# Tuning a nanobody against a YlxR domain protein

The target is a YlxR domain-containing protein from an Actinomycetes bacterium: MPIPIRSCIACRKRENYSELLRVVRVGNQVLPDEDHRKFGRGAWLHRNCFDLAKERRSFQRAFRTDESLSMEPLEKFLNN

The starting binder is a 122-residue nanobody: QVQLVESGGGLVQAGASLRLSCAASGSIDGIYIWEAGWYRQAPGKQRELVAAIDTYTGIANYADSVKGRFTISRDRAKNMVYLQMNSLKPEDTAVYYCNFDLYLGGKEYDSWGQGTQVTVSS

Here is the predicted structure of the unmutated complex.
Amino acid sequence: MPIPIRSCIACRKRENYSELLRVVRVGNQVLPDEDHRKFGRGAWLHRNCFDLAKERRSFQRAFRTDESLSMEPLEKFLNN
Amino acid sequence: QVQLVESGGGLVQAGASLRLSCAASGSIDGIYIWEAGWYRQAPGKQRELVAAIDTYTGIANYADSVKGRFTISRDRAKNMVYLQMNSLKPEDTAVYYCNFDLYLGGKEYDSWGQGTQVTVSS
């Protein structure tokens, strides 16, 4: 079986999913999901693509929303 | 193109069980499904996610309203995804849709079925 491939929402490169962080939308917040157990459909992101994702509105596009999204929980996670 | 076909819906009494199936068909040679989900939409309400599964790892997640009653599963060899619905309640009445995120022919697709009606009478 081929290794699972996902695309980073910011840079669009295809990687083994182990190279990417799963994130989910809960309400208007974007949360990290390291163990893949959080409720939702996933978006996938290189940990070092957070600023690019913000610049390109990658979270809004991935979650198909025009609403303002808070990335604060994800940002705190990535800065630790 | 990938076509998704849901089956297994129907009219049942509260407390009963149903099993929904979702199959990919069409020109699917080389298809790679990486995540799937079941959604439902009751009349006058927005469509909501019920359950999702990573089709490689088998790890699933569920809406709080169905935890412990519904189980999503998959058969990768057959490109099928299932929703086992136990202890059905009238509030589970809705049209149920399956959705696959998949890779085929160098492109990513977000494919949907046409839906199957589930009606739970009290």

The site spans the target's Ile3 to Ser7, Arg12, Arg14, Tyr17, Arg22, the His36 to Gly42 loop, Trp44 and Arg64. Numbering runs sequentially along each chain, without an antibody scheme. All complexes here are computer models, so every outcome is a prediction rather than a measurement.

Mutated residues always belong to the binder. Each round builds on the current lead, the best design so far, and is compared with it.

## Round 1: Ile59Ser

Ile59 in CDR2 rests against the target's His36. Swapping it for serine is predicted to be damaging, so the starting design stays. No reliable pose emerges, perhaps because a small polar side chain cannot replace isoleucine's nonpolar surface.

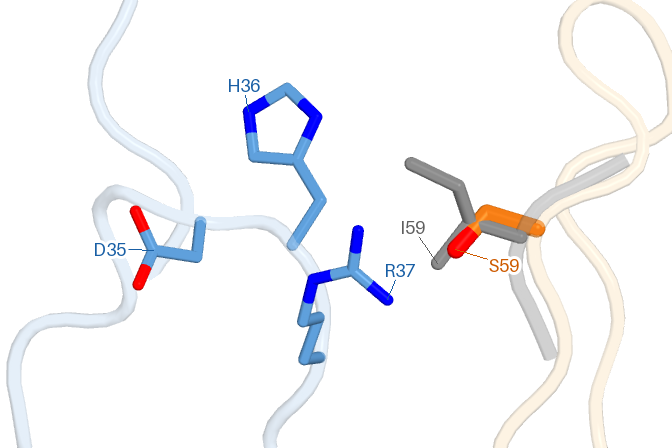
Ile59Ser near Asp35, His36 and Arg37, with the old side chain gray, the new one orange and target residues blue. The close-ups each come from a single predicted structure, whose polar contacts are dashed; a bond that most other predictions lack is treated as absent in the text.

## Round 2: Tyr103Asp

Tyr103 in CDR3 lies against the target's Arg14 and hydrogen-bonds to it. The prediction for aspartate is severely damaging, and it is dropped. The model finds no convincing placement. Despite its complementary charge, aspartate probably lacks the reach and broad face of the ring.

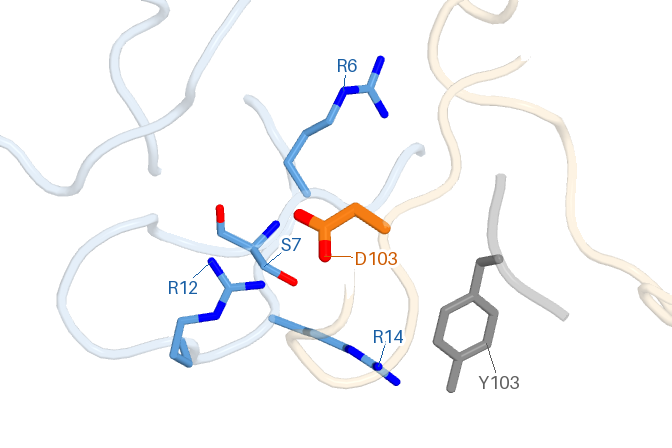
Tyr103Asp overlaid on the earlier pose, with target Arg6, Ser7, Arg12 and Arg14.

## Round 3: Tyr56Asp

In CDR2, Tyr56 touches the target's Pro4. This mutation is predicted to be strongly advantageous and gives a new lead. Asp56 keeps the Pro4 contact and joins the binder's Asp54 in forming a salt bridge to target Arg6. That added charge pairing likely explains the gain.

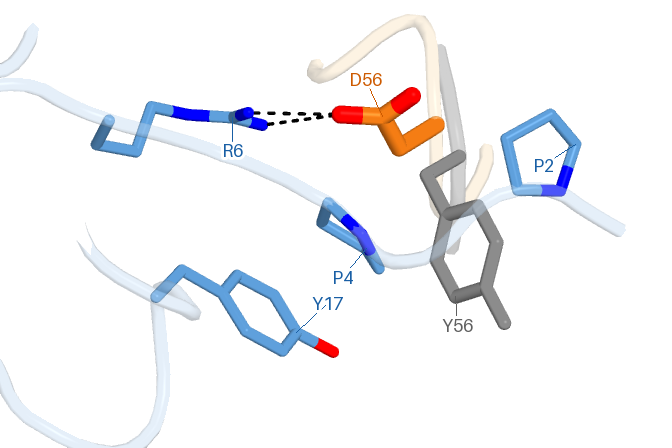
Tyr56Asp beside target Pro2, Pro4, Arg6 and Tyr17.

## Round 4: Glu35Ala, Glu108Phe, Asp110Glu

Glu35 in CDR1 forms salt bridges with the target's Arg22 and Arg41 and hydrogen-bonds to its Gly42 backbone. In CDR3, Glu108 hydrogen-bonds to target Ser7, and Asp110 pairs with target Arg64.

The trio is predicted to be very damaging and is discarded. No dependable pose remains. Removing acids from a basic surface is a plausible cause, though the individual effects cannot be separated.

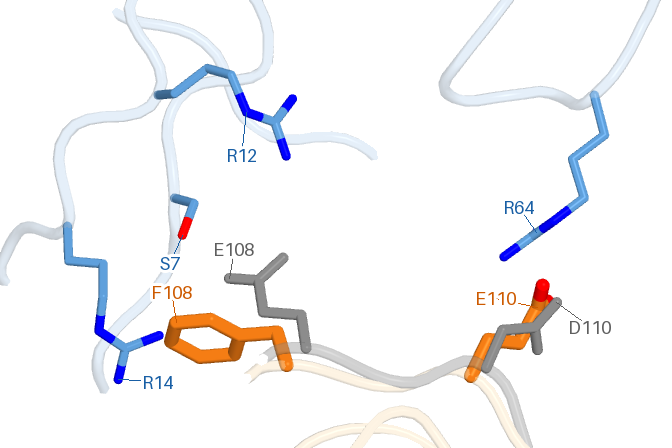
Glu108Phe and Asp110Glu overlaid on the earlier pose, with target Ser7, Arg12, Arg14 and Arg64.

## Round 5: Ala52Gly, Asp54Pro, Asp110Asn

Ala52 in CDR2 grazes the target's Gly40 and Arg41, while Asp54 and Asp110 pair with its Arg6 and Arg64, respectively. Modelling rates the set as highly damaging, leaving the lead unchanged. The pose becomes uncertain. Lost charges could be responsible, as could a CDR2 backbone disturbed by glycine or proline.

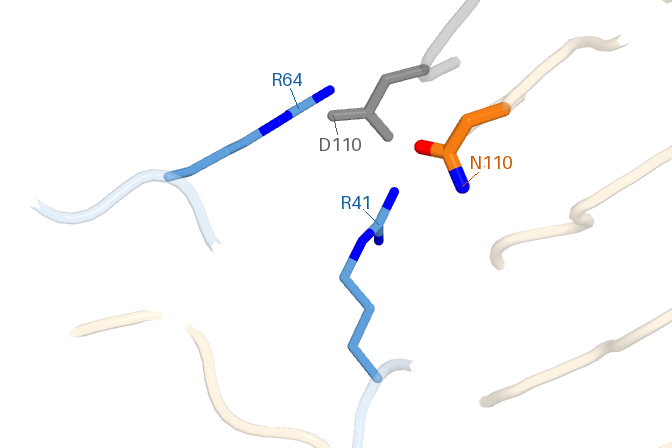
Asp110Asn with target Arg41 and Arg64.

## Round 6: Asp56Gly, Tyr103Asp, Glu108Asp

In the current lead, Asp56 contacts the target's Pro4 and Arg6, Tyr103 its Arg14, and Glu108 its Ser7. The predicted effect is severely damaging, and none of the mutations is kept. There is no trustworthy pose. Tyr103Asp was already costly alone, so little can be inferred about its companions.

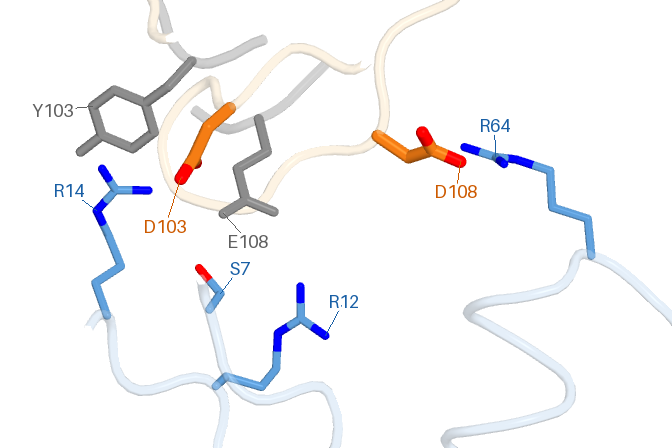
Glu108Asp and Tyr103Asp overlaid on the earlier pose, with target Ser7, Arg12, Arg14 and Arg64.

## Round 7: Ala36Gln

Ala36 in CDR1 only brushes the target's Arg41. Glutamine is predicted to be very damaging here and is set aside. The complex cannot be placed reliably, which so faint a contact does not explain. A longer side chain may crowd the nanobody's own structure.

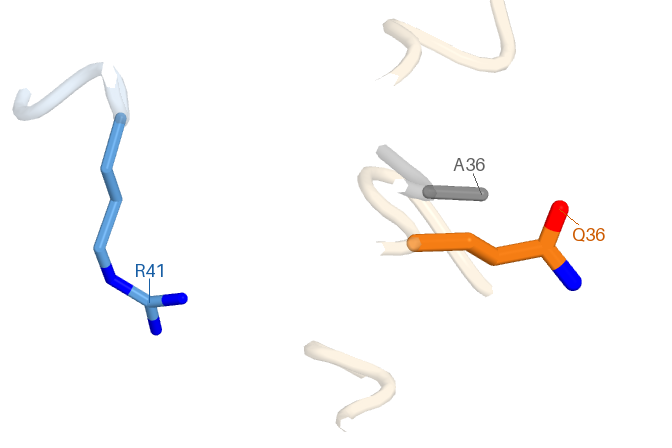
Ala36Gln near target Arg41.

## Round 8: Asp110Gly

Asp110 lies against the target's Arg64 in a salt bridge. Glycine comes out as strongly damaging in the prediction, so aspartate stays. Gly110 hardly reaches Arg64, which pairs with the binder's Asp101 instead, and binder Tyr32 loses its hold on target Ile5. Asp110 may help position the wider interface.

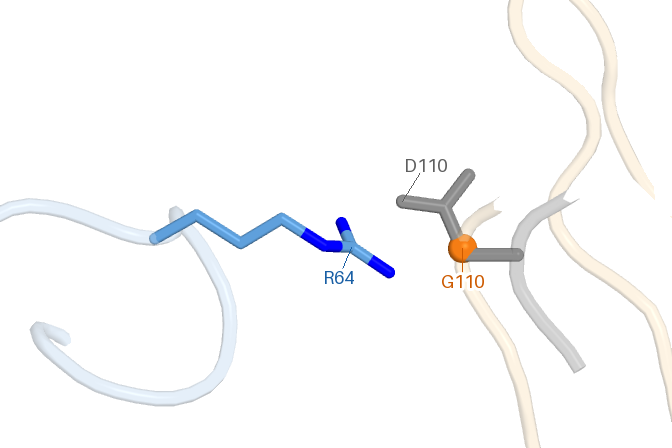
Asp110Gly near target Arg64.

## Round 9: Gly37Asp, Asp101Ser, Tyr103Lys

Gly37 in CDR1 skims the target's Arg41, Asp101 in CDR3 forms a salt bridge with it, and Tyr103 leans on target Arg14. Together, the mutations are predicted to be highly damaging and are rejected.

Asp37 and Ser101 scarcely meet Arg41, and Lys103 puts positive charge beside Arg14. Binder Asp110 picks up Arg41, but Glu35 loses its salt bridges. Both repulsion and disrupted pairing may contribute.

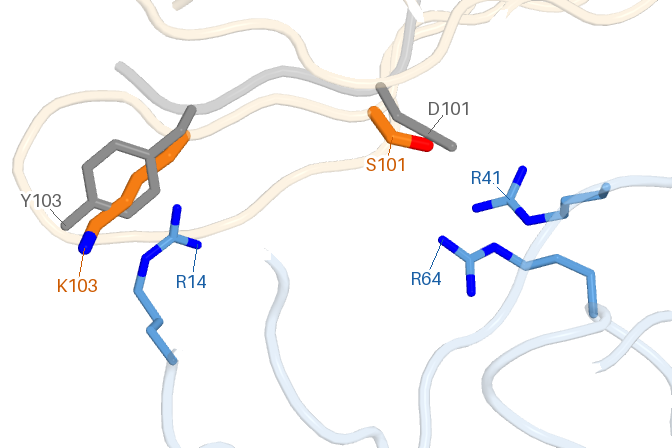
Tyr103Lys and Asp101Ser with target Arg14, Arg41 and Arg64.

## Round 10: Tyr32Trp, Asn61Thr, Phe100Leu

Tyr32 in CDR1 hydrogen-bonds to the target's Ile5 backbone and Arg6. Asn61 in CDR2 sits against target Lys38 and Phe39 and bonds to the Gly40 backbone. Phe100 in CDR3 lightly touches target Arg41.

A severely damaging prediction leaves the lead in place. No clear pose results, possibly because the replacements cannot reproduce those hydrogen bonds, although no mutation is isolated.

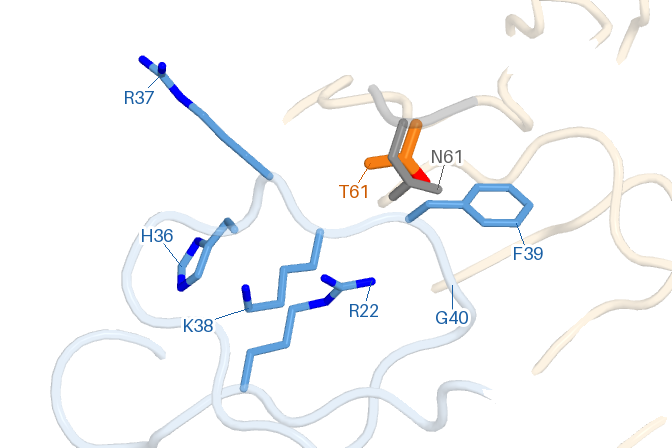
Asn61Thr with target Arg22 and the His36 to Gly40 stretch.

## Round 11: Asp56Tyr, Tyr103Asp, Glu108Asp

Asp56 engages the target's Pro4 and Arg6, Tyr103 its Arg14, and Glu108 its Ser7. This combination is predicted to be very damaging and goes no further. It yields no reliable pose, consistent with undoing round 3 while repeating round 2. The effect of Glu108Asp remains unknown.

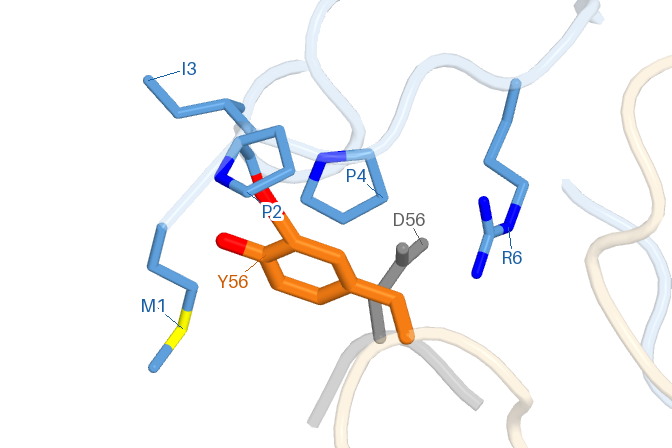
Asp56Tyr beside target Met1 to Pro4 and Arg6.

## Round 12: Asp56Arg

Asp56 touches the target's Pro4 and pairs with its Arg6. Reversing the charge is strongly damaging in the model, so Asp56 is retained. The binder has no convincing placement, likely because attraction to Arg6 turns into repulsion.

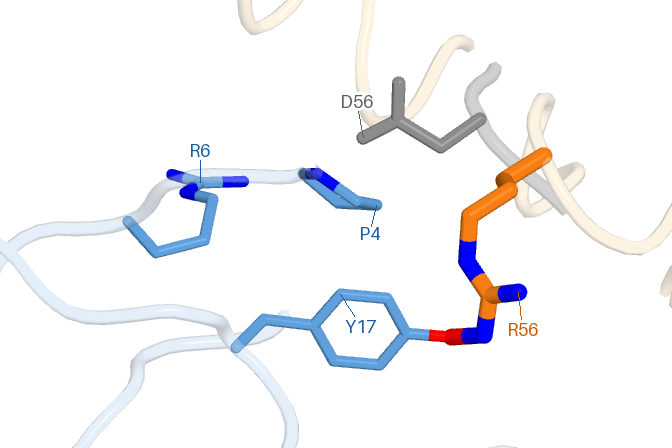
Asp56Arg with target Pro4, Arg6 and Tyr17.

## Round 13: Ala52Val, Asn99Ala, Phe100Trp

Ala52 and Phe100 sit at the fringe of the target's Arg41, while Asn99 in CDR3 hydrogen-bonds to it. The set is predicted to be damaging and is not adopted.

Val52 reaches target Phe39, but Ala99 and Trp100 make no lasting contact. Arg41 gains binder Asp110 while losing Glu35 and the framework's Tyr39, apparently a poor exchange.

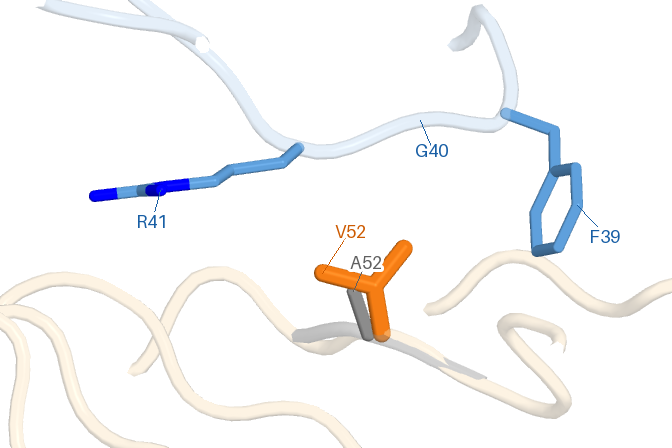
Ala52Val near target Phe39, Gly40 and Arg41.

## Round 14: Ala36Gly

Ala36 makes only glancing contact with the target's Arg41. The prediction for glycine is damaging, and alanine stays. Gly36 has no stable target contact, and Arg41 again trades binder Glu35 and Tyr39 for Asp110. With larger and smaller replacements both faring worse, alanine may be the right size to support neighboring Glu35.

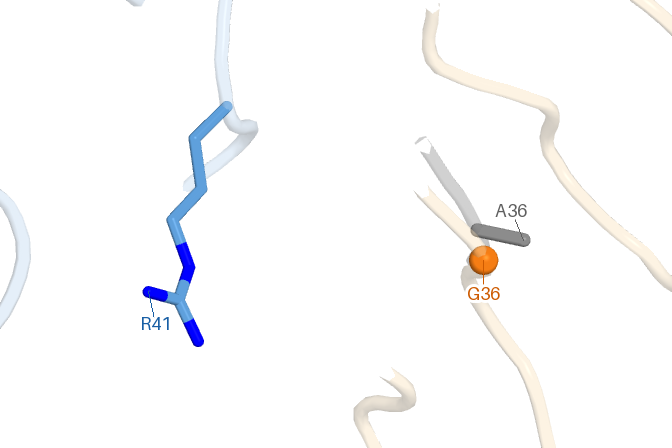
Ala36Gly near target Arg41.

## Round 15: Glu35Trp

Glu35 pairs with the target's Arg22 and Arg41 and bonds to its Gly42 backbone. Tryptophan is predicted to be severely damaging, so the lead holds.

Trp35 still lies against Arg41 but makes none of those polar contacts. Binder Tyr39 and Leu49 also lose Arg41, which pairs with Asp110. Bulk seems a poor substitute for charge here.

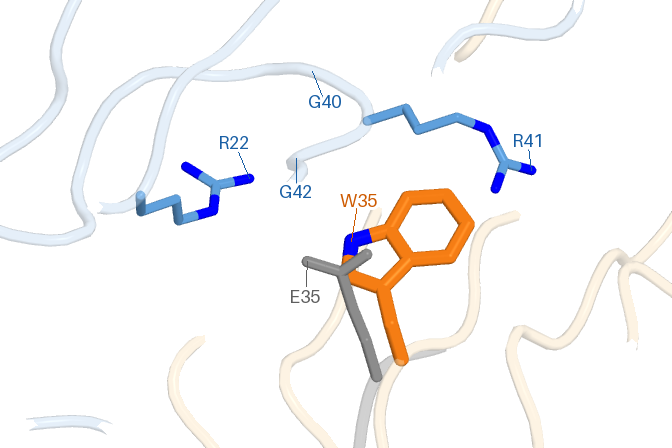
Glu35Trp with target Arg22, Gly40, Arg41 and Gly42.

## Round 16: Trp34Glu

Trp34 in CDR1 rests on the target's Arg6. Glutamate is predicted to be highly advantageous, and this variant becomes the current lead.

Glu34 preserves that packing, hydrogen-bonds to Arg6 through its backbone and forms a salt bridge with target Arg14. Binder Glu35 also gains a backbone hydrogen bond to target Arg41. The long, flexible acid probably succeeds by adding charge pairing without giving up contact.

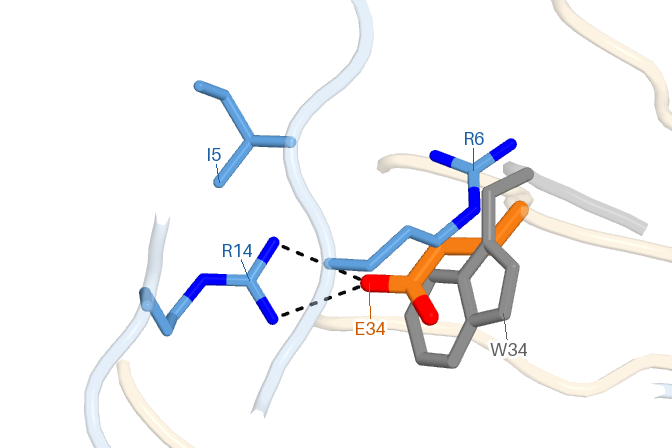
Trp34Glu with target Ile5, Arg6 and Arg14.

## Round 17: Tyr103Asp

Tyr103 still lies against the target's Arg14, now also paired with binder Glu34. In this setting, aspartate is again predicted to be very damaging and is dropped. No dependable pose appears, reinforcing the inference that the ring offers something a short acid cannot.

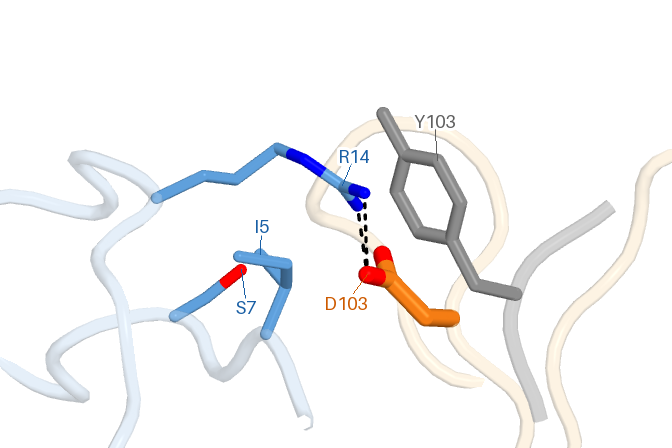
Tyr103Asp near target Ile5, Ser7 and Arg14.

## Round 18: Leu102Tyr, Glu108Asp, Tyr109Glu

In CDR3, Leu102 and Tyr109 have no persistent target contacts, while Glu108 hydrogen-bonds to the target's Ser7 and pairs with its Arg12. The combination is predicted to be advantageous, and all three mutations are kept.

Asp108 retains those partners and adds a salt bridge to target Arg14. Tyr102 and Glu109 make no consistent contact. The new bridge is a plausible explanation, but the credit cannot be assigned to one mutation.

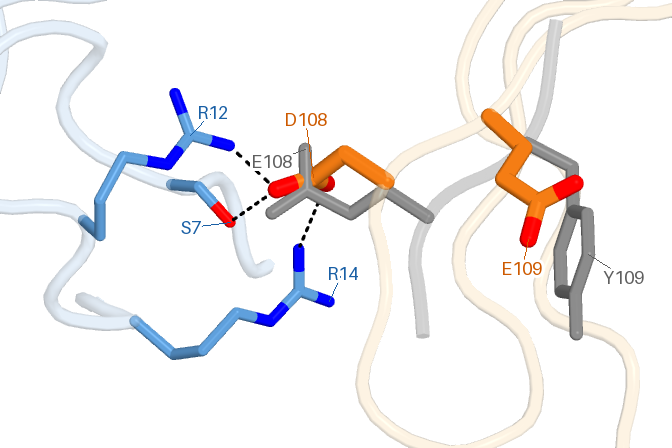
Glu108Asp and Tyr109Glu with target Ser7, Arg12 and Arg14.

## What this target wants

The best design comes from round 18 and carries Trp34Glu, Tyr56Asp, Leu102Tyr, Glu108Asp and Tyr109Glu: QVQLVESGGGLVQAGASLRLSCAASGSIDGIYIEEAGWYRQAPGKQRELVAAIDTDTGIANYADSVKGRFTISRDRAKNMVYLQMNSLKPEDTAVYYCNFDYYLGGKDEDSWGQGTQVTVSS

Its interface is modelled with confidence, and it is predicted to bind far better than the starting nanobody.

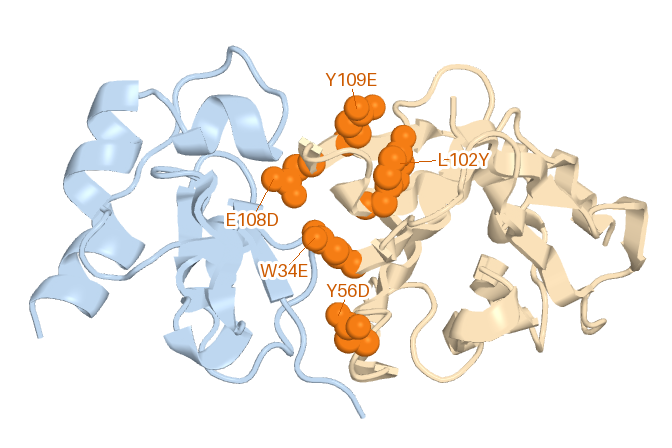
The final complex, with the target pale blue, the binder pale orange and mutated side chains as orange spheres.

The predictions favor well-placed acids facing the target's arginines. Single mutations support binder Glu34 at Arg14, Glu35 at Arg22 and Arg41, Asp56 at Arg6, and Asp110 at Arg64. Binder Asp54, Asp101 and Asp108 extend this pattern, though none was tested alone.

Shape matters too. The models prefer the binder's aromatic Tyr103 against target Arg14, nonpolar Ile59 against target His36, and small alanine at binder position 36. Binder Tyr32 and Asn61 supply hydrogen bonds to the target backbone, while Tyr39, Leu49 and Asn99 surround target Arg41.

The predictions argue against placing positive charge beside these arginines, disturbing the network around Arg41, or assuming that any nearby acid will help: aspartate in place of Tyr103 fares poorly in every design that carries it.